# Minibinder design against a Hahella DUF3990 domain

Target, the DUF3990 domain-containing protein of Hahella sp. CCB-MM4: MVMPGPRVDVSYGGARQVSVVPNNADDFVTFYHGTSPEKASDIRLNGIDLSKSKPRNDFGDGFYMTTSRDDAIQSAKMVNLEQDVLEFRVPKSEFDNLNNLKFDSPNQEWADFVSFNKELDVPYLPPKEWALPKFDTVTGPLYRDLLPDGRIKNWVGRADQTSIHTDTAVDLFNRYLVQ

Starting minibinder, 70 residues: VVTEDDISTASYDAFDEAFARLEERGFDPEVADEVAFEVGRSTARARRAGRRPSVDELLEPVLAEVLRRR

The predicted pose of the binder on its target:
């Protein structure tokens, strides 16, 4: 993104021009998405498309990323014959302005939320209204931190995943897609 | 006709099932992860070739292969 954030330009003898730039280049949060080269090229050209979401995702319909480049590569290798990795380098201040839901651990609220979204045939409490997909982003543990019956296991999985769910989040992430 | 989205879904579902079954059997999580990855990968490859193997069909052969390599 060439022009995130506001700035004011003054040109000699001409109209004032305003460009948007990041206001804090020192702090970033970096996210990775592993996919096929074809899908990566499509996202670079056309941006993220939330309508292409996989059904029964952990946090619902959305675009899923991780802060671990290695995890993104492995996910891509599992599904695809060839792999590419998208990198989103988002200023922390702009990310923090989103409406973010974060599960710090695989707690019962997380387990109920994931069980609901994956449509698991297990007993779970319905997610609280605030936990339904009304957030710009959701971050938390992967599904495999649950036992097969939907109970939380003691072992915590790898790096968290982060999903985005709204046009607001998509617009932000598209601006900060590296290359 | 099998779509790329169908292949991705099948691969992740196979991974999740394989991982859960191996953890229930008491395998170390790193072993379970490696086997589940190969089950998911084999599922994706098979779907591209027009086959639909189950986790039941893939799990033991893949597990044996992973253990042999370690």
């Amino acid at each position: 993104m060439v022009m995130p954030g506001p700035r004011v330009d003054v040109s000699y003898g001409g109209a004032r021009q305003v460009s948007v730039v990041p206001n804090n280049a020192d702090d970033f949060v970096t996210f990775y998405h592993g996919t096929s080269p074809e899908k990566a090229s499509d996202i670079r050209l056309n941006g993220i498309d939330l309508s292409k979401s996989k059904p029964r995702n952990d946090f619902g319909d959305g675009f899923y990323m991780t802060t671990s480049r290695d995890d993104a590569i492995q996910s891509a290798k599992m599904v695809n014959l060839e792999q590419d990795v998208l990198e989103f380098r988002v200023p922390k201040s702009e990310f923090d302005n989103l409406n973010n839901l974060k599960f710090d651990s695989p707690n019962q609220e997380w387990a109920d939320f994931v069980s609901f979204n994956k449509e698991l045939d297990v007993p779970y409490l319905p997610p609280k209204e605030w936990a339904l997909p009304k957030f710009d982003t959701v971050t938390g543990p992967l599904y495999r931190d649950l036992l097969p019956d939907g109970r939380i296991k003691n072992w915590v999985g790898r790096a968290d995943q982060t999903s985005i769910h709204t046009d607001t989040a998509v617009d932000l992430f598209n601006r900060y897609l590296v290359q | 006709v099998v779509t790329e989205d169908d292949i991705s879904t099948a691969s992740y579902d196979a991974f999740d099932e394989a991982f859960a079954r191996l953890e229930e059997r008491g395998f170390d999580p790193e072993v379970a992860d490696e086997v589940a990855f190969e089950v998911g990968r084999s599922t994706a490859r098979a779907r591209r070739a027009g086959r639909r193997p189950s986790v039941d069909e893939l799990l033991e052969p893949v597990l044996a292969e992973v253990l042999r390599r370690r």

The site mixed basic side chains with nonpolar patches. On binder helix 1, Asp5, Asp13, Asp16 and Glu23 paired with target Lys39, Arg56, Lys118 and Lys153, while Tyr12, Phe15 and Phe19 lay across target Met78, Val79 and Arg144. Helix 2 ran from target Trp155 past Met78 to Leu81. All structures and effects on binding were computed, and none was measured.

Mutant 1. With E23Q and P29Y in place, predicted binding was stronger than for the starting design. Binder residue 23 traded its salt bridge with target Lys153 for packing there and a hydrogen bond to the Arg144 backbone. On helix 2, Pro29 had touched only target Trp155, whereas tyrosine also packed and hydrogen-bonded with Arg144, as an aromatic ring with a hydroxyl can. Either edit may have helped, and both were kept.

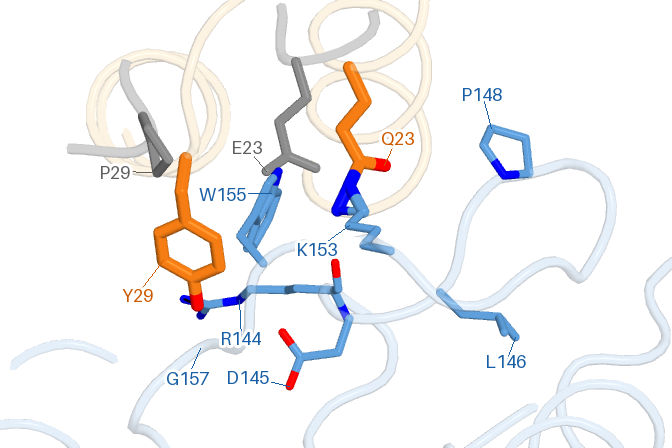
E23Q and P29Y near target Arg144, Lys153 and Trp155, with old side chains gray, new ones orange and target residues blue. These views use one predicted model apiece and draw its polar contacts as dashes; the text goes by what most predictions agree on, which may be fewer bonds.

Mutant 2. Scoring E4D with S8R suggested better binding than for mutant 1. Early in helix 1, Asp4 only grazed target Lys39, much as glutamate had. Ser8 had hardly reached target Val79, but arginine packed against both Val79 and Lys54, so its length was the likelier, though untested, explanation. This became the best design so far, with binder Gln23 now resting on target Leu147 and Trp155.

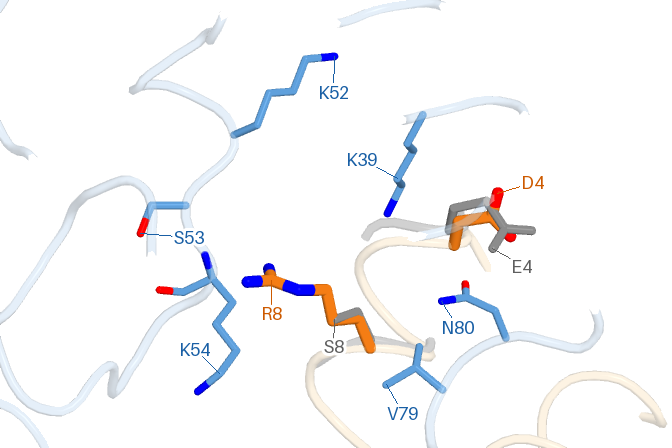
S8R and E4D near target Lys39, Lys54 and Val79.

Mutant 3. In this model, R45I with R48A appeared to leave the binder much worse at binding than the best design so far. These helix 2 arginines had packed on target Leu81 and hydrogen-bonded to the backbone of Asn80 and Val79, respectively. Isoleucine and alanine, shorter and without side-chain donors, made no lasting contact.

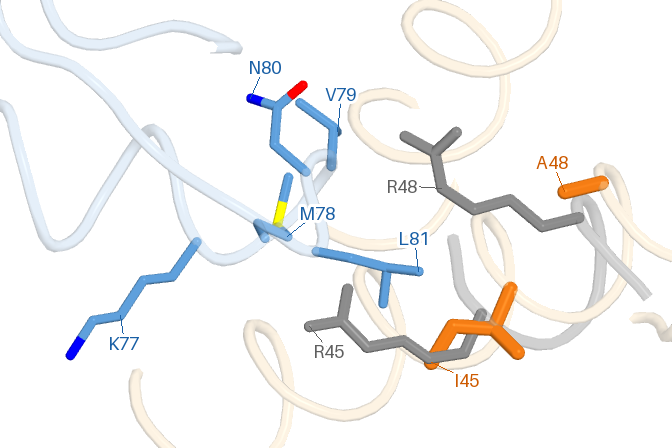
R45I and R48A beside target Val79, Asn80 and Leu81.

Mutant 4. Relative to the best design so far, F27Y with R45K seemed to strongly disfavor complex formation in the prediction. Binder loop residue 27 lost its faint contact with target Trp155. Lys45 kept the positive charge but held neither target Asn80 nor Leu81, suggesting that arginine's reach and guanidinium group mattered more than charge alone.

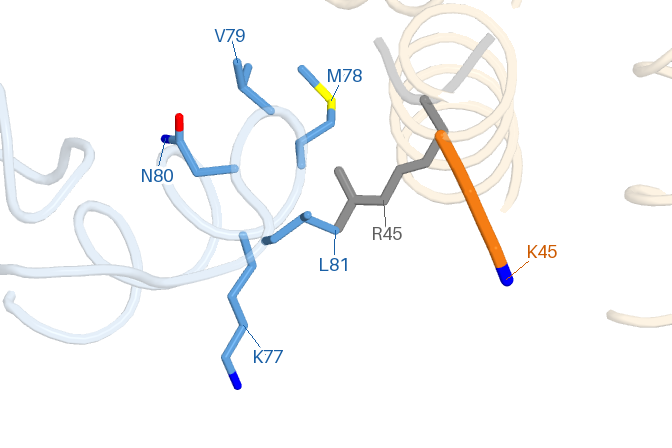
R45K beside target Asn80 and Leu81.

Mutant 5. The F19L and R41Q mutant showed sharply reduced predicted binding. Binder Phe19 had lain against target Arg144, and Arg41 on helix 2 against Met78. The edits removed an aromatic face and shortened a packing side chain, but the mutant could not be placed reliably, so its contacts were unknown.

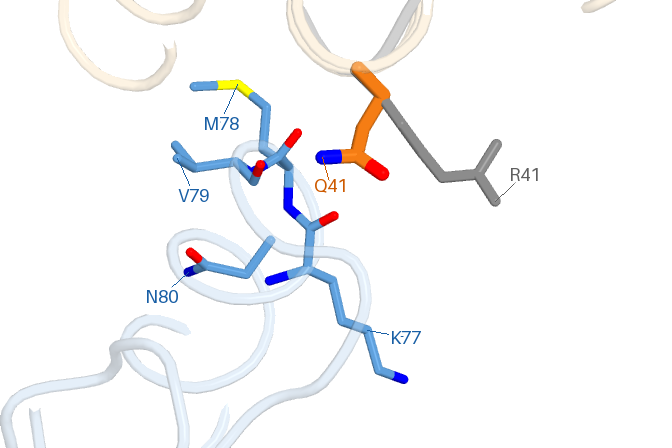
R41Q laid onto the earlier design's pose, near target Lys77 and Met78.

Mutant 6. With F19R and D33L in place, predicted binding was far weaker than for the best design so far. Target Arg144 had enjoyed both the ring of binder Phe19 and a salt bridge with Asp33 on helix 2. No dependable complex emerged, plausibly because the edits brought in a like charge while removing the counter-charge.

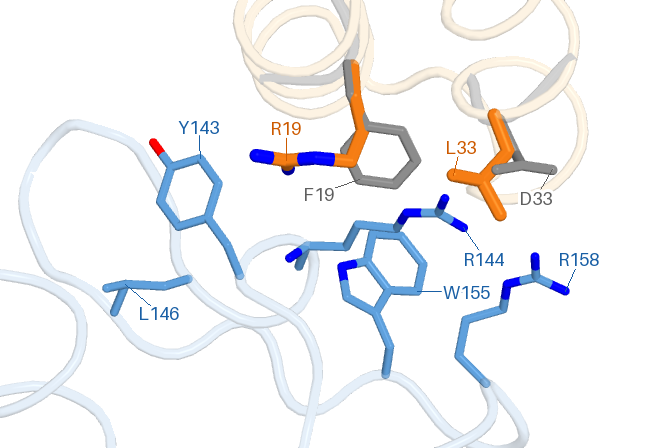
D33L and F19R laid onto the earlier design's pose, around target Arg144 and Arg158.

Mutant 7. Scoring D4W with Q23V suggested much poorer binding. Tryptophan found no stable partner where Asp4 had brushed target Lys39, and the short valine lost the hold of Gln23 on target Leu147 and Trp155. The binder shifted, also breaking the salt bridge from its Asp5 to Lys39.

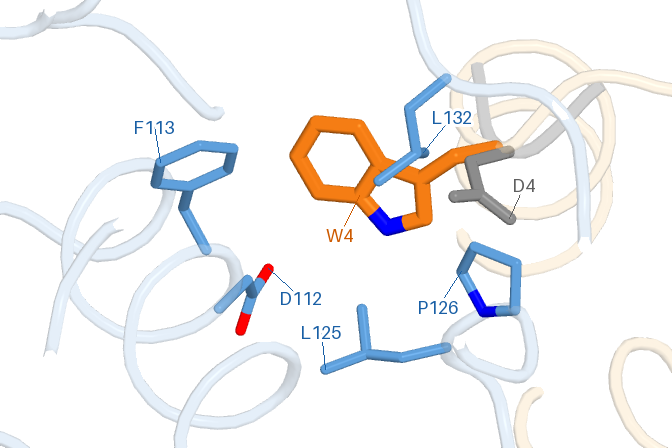
D4W with the old binder laid onto the new pose, near target Phe113, Leu125 and Pro126.

Mutant 8. In this model, Y12R with Q23N appeared to leave the binder far worse at binding. Binder Tyr12 had packed among target Lys54, Met78 and Val79, a spot probably better suited to a ring than to a positive charge. Asparagine also shortened the side chain facing target Leu147 and Trp155. The resulting pose was too uncertain to interpret.

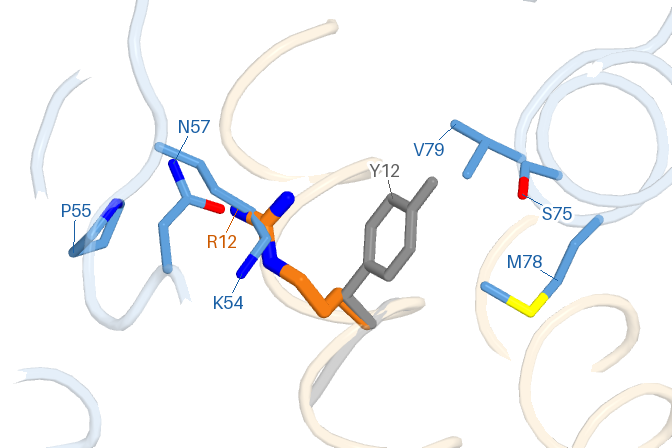
Y12R laid onto the earlier design's pose, near target Lys54, Met78 and Val79.

Mutant 9. Relative to the best design so far, Y29P with R45Q seemed to disfavor complex formation in the prediction. The restored proline kept none of tyrosine's contacts with target Arg144, Trp155 and Arg158, and Gln45 let go of target Asn80 and Leu81. A salt bridge gained between binder Asp33 and Arg158 apparently did not compensate.

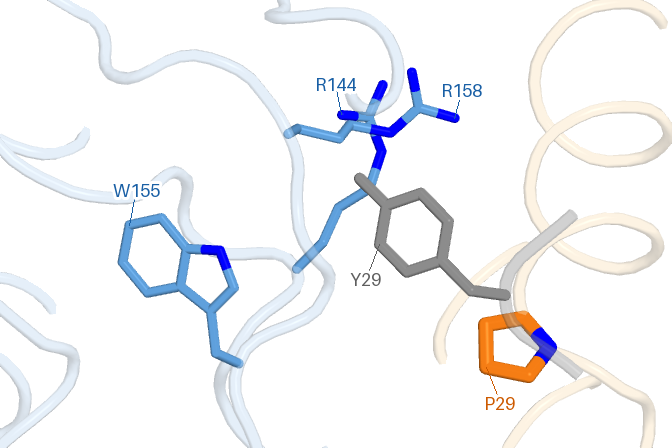
Y29P near target Arg144, Trp155 and Arg158.

Mutant 10. The R45Y and R48L mutant showed greatly reduced predicted binding, and had no trustworthy pose. Both new side chains could in principle pack on target Leu81, but neither could reproduce arginine's flexible hydrogen bonding to the backbone of Val79 and Asn80.

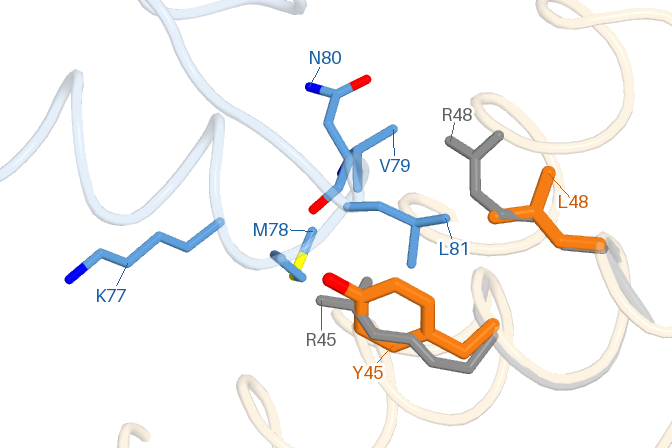
R45Y and R48L laid onto the earlier design's pose, beside target Val79, Asn80 and Leu81.

Mutant 11. With F19Y and R41Q in place, predicted binding was much weaker, and the binder's position was unresolved. Unlike mutant 5, this one kept a ring available for target Arg144. Suspicion therefore fell on the shared loss of binder Arg41 from target Met78, though the added hydroxyl could also have been harmful.

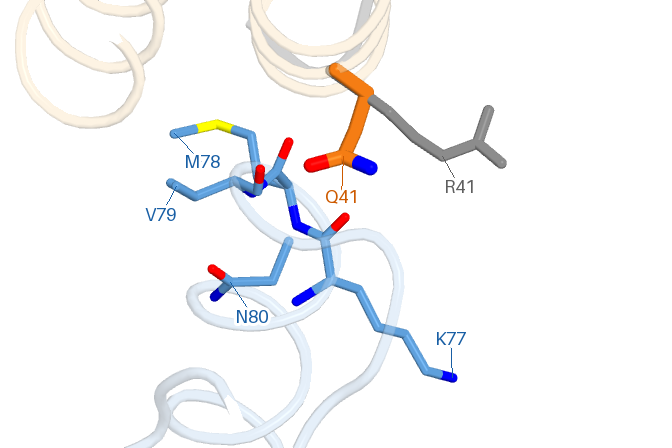
R41Q laid onto the earlier design's pose, beside target Met78 and Val79.

Mutant 12. Scoring T9E with E24Y suggested far poorer binding. On helix 1, Thr9 had packed on target Pro55. Glutamate instead paired with target Arg56, while binder Asp13 lost that same partner, so the salt bridge merely changed hands. Tyr24 removed a like charge near target Asp149 but gave up the packing of Glu24 on Pro148.

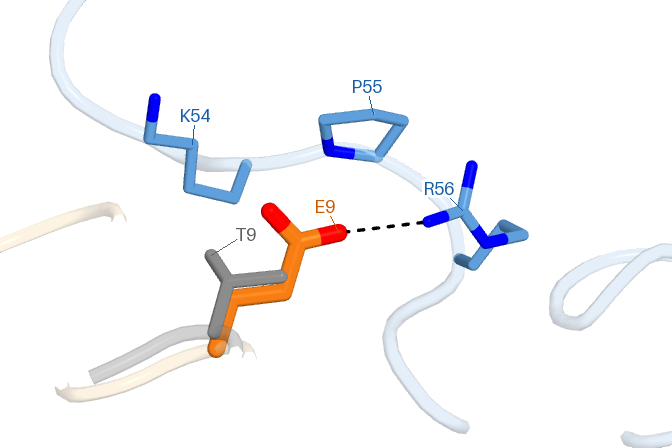
T9E near target Lys54, Pro55 and Arg56.

Mutant 13. In this model, Y12H with R41E appeared to leave the binder much worse at binding. Both original side chains had covered target Met78, with Tyr12 also touching Lys54 and Val79. No reliable pose was found, perhaps because a smaller polar ring and a carboxylate cover such a nonpolar patch poorly.

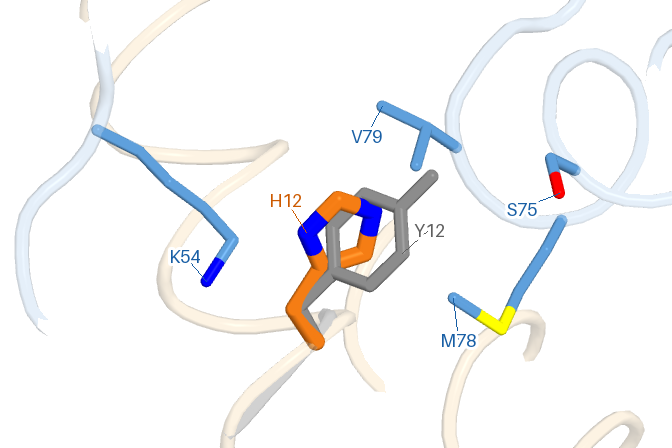
Y12H laid onto the earlier design's pose, near target Lys54, Met78 and Val79.

Mutant 14. Relative to the best design so far, Y12K with A44L seemed to heavily disfavor complex formation in the prediction. Lysine replaced the ring beside target Lys54 with a like charge, and leucine may have been too bulky where Ala44 on helix 2 sat against target Val79. With no credible pose, neither idea could be checked.

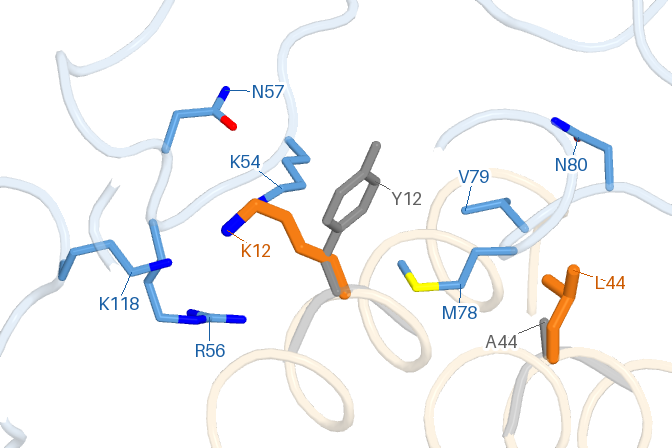
Y12K and A44L laid onto the earlier design's pose, around target Lys54, Met78 and Val79.

Mutant 15. The Y29E and R41Y mutant showed steeply reduced predicted binding. Glu29 made no stable contact, although its charge might have suited the target arginines that tyrosine had touched. The binder docked differently, with Tyr41 away from target Met78 and against Tyr143, Leu146 and Gly150, its backbone hydrogen-bonded to that of Pro148.

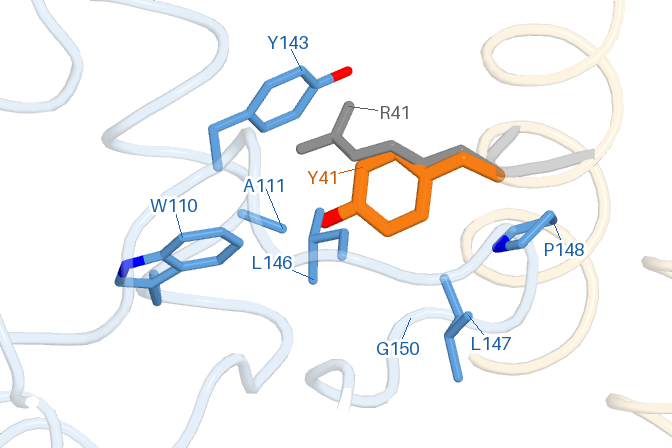
R41Y with the old binder laid onto the new pose, near target Tyr143, Leu146, Pro148 and Gly150.

Mutant 16. With D13N and Y29L in place, predicted binding was far weaker than for the best design so far. Neutral Asn13 lost the salt bridge to target Arg56. Leu29 still packed on target Trp155 but left Arg144 and Arg158, suggesting that a nonpolar side chain did only part of tyrosine's job.

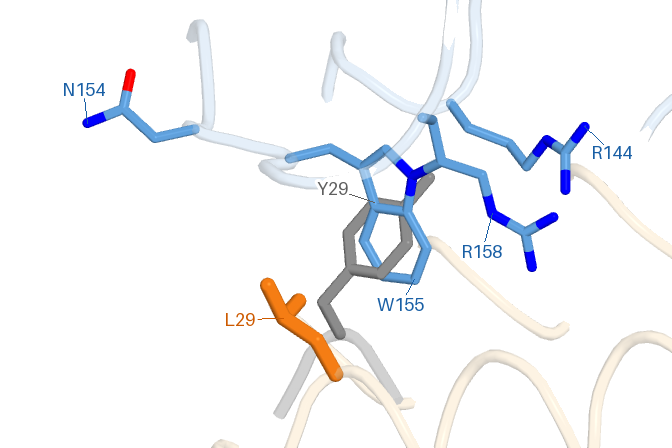
Y29L near target Arg144, Trp155 and Arg158.

Mutant 17. Scoring Q23W with Y29R suggested much poorer binding. Trp23 kept target Leu147 and added Pro148 and Lys153, while Arg29 paired with target Asp145 and packed on Val156 and Arg158. These contacts did not readily explain the drop, although neither position still touched target Trp155 and residue 29 had left Arg144.

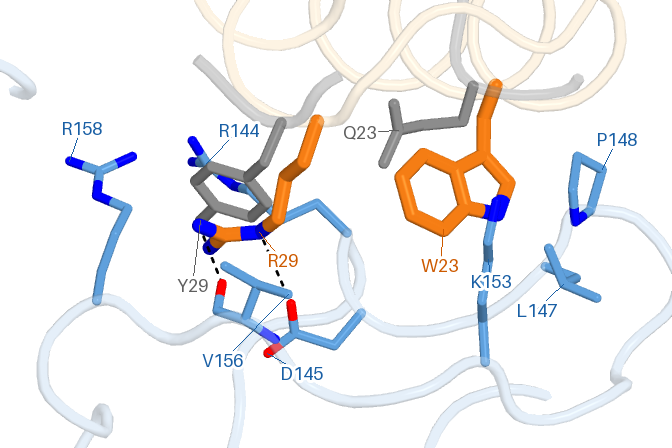
Y29R and Q23W near target Arg144, Asp145, Leu147 and Lys153.

Mutant 18. In this model, D13E with R48Q appeared to leave the binder far worse at binding. Glu13 preserved the salt bridge to target Arg56, and Gln48 the hydrogen bond to the Val79 backbone. Residue 48 no longer packed on target Leu81, but that alone hardly explained so large a fall.

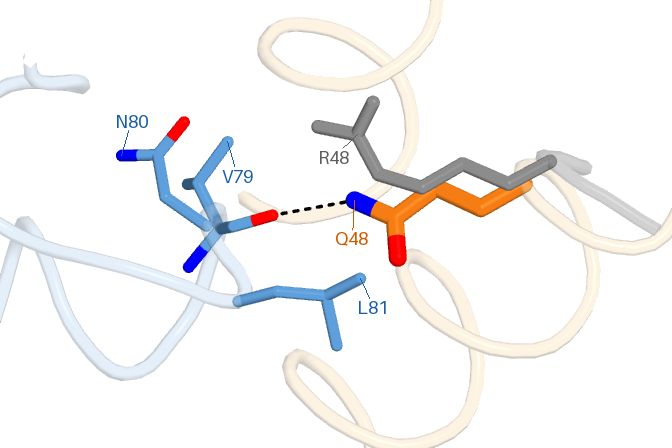
R48Q beside target Val79, Asn80 and Leu81.

The best design overall was mutant 2, carrying E4D, S8R, E23Q and P29Y. It was predicted to bind far better than the start, with a confidently modelled interface.

Final sequence: VVTDDDIRTASYDAFDEAFARLQERGFDYEVADEVAFEVGRSTARARRAGRRPSVDELLEPVLAEVLRRR

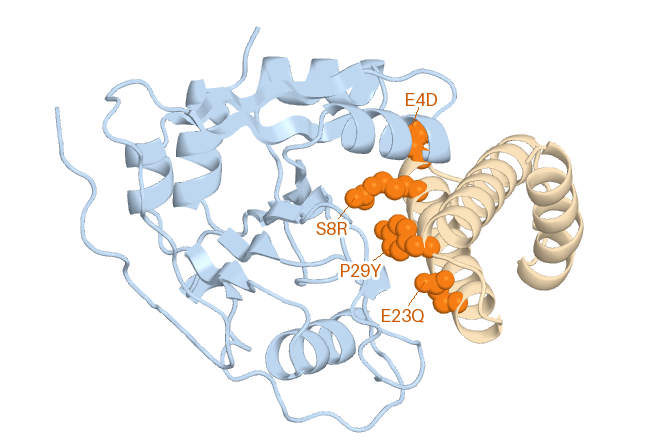
The final complex, with the target pale blue, the binder pale orange and side chains that differ from the start as orange spheres.

Edits always came in pairs, so preferences at single positions remained inferences. The predictions favored a binder that covered target Met78 and Val79 with aromatic Tyr12, Phe15 and Phe37, long Arg8 and Arg41, and small Ala44. They favored arginines at binder positions 45 and 48, able both to hydrogen-bond to the target backbone and to pack on Leu81. Target Arg144 was best served by binder Phe19, Tyr29 and Asp33, and the neighboring Leu147 and Trp155 by Gln23. Binder aspartates 5, 13 and 16 matched target Lys39, Arg56 and Lys118.

The predictions disfavored mutants that replaced the rings at binder positions 12, 19 and 29 or the arginines at 41, 45 and 48, even with similar residues. They also argued against giving up established packing for a new salt bridge, or for contacts in a different pose.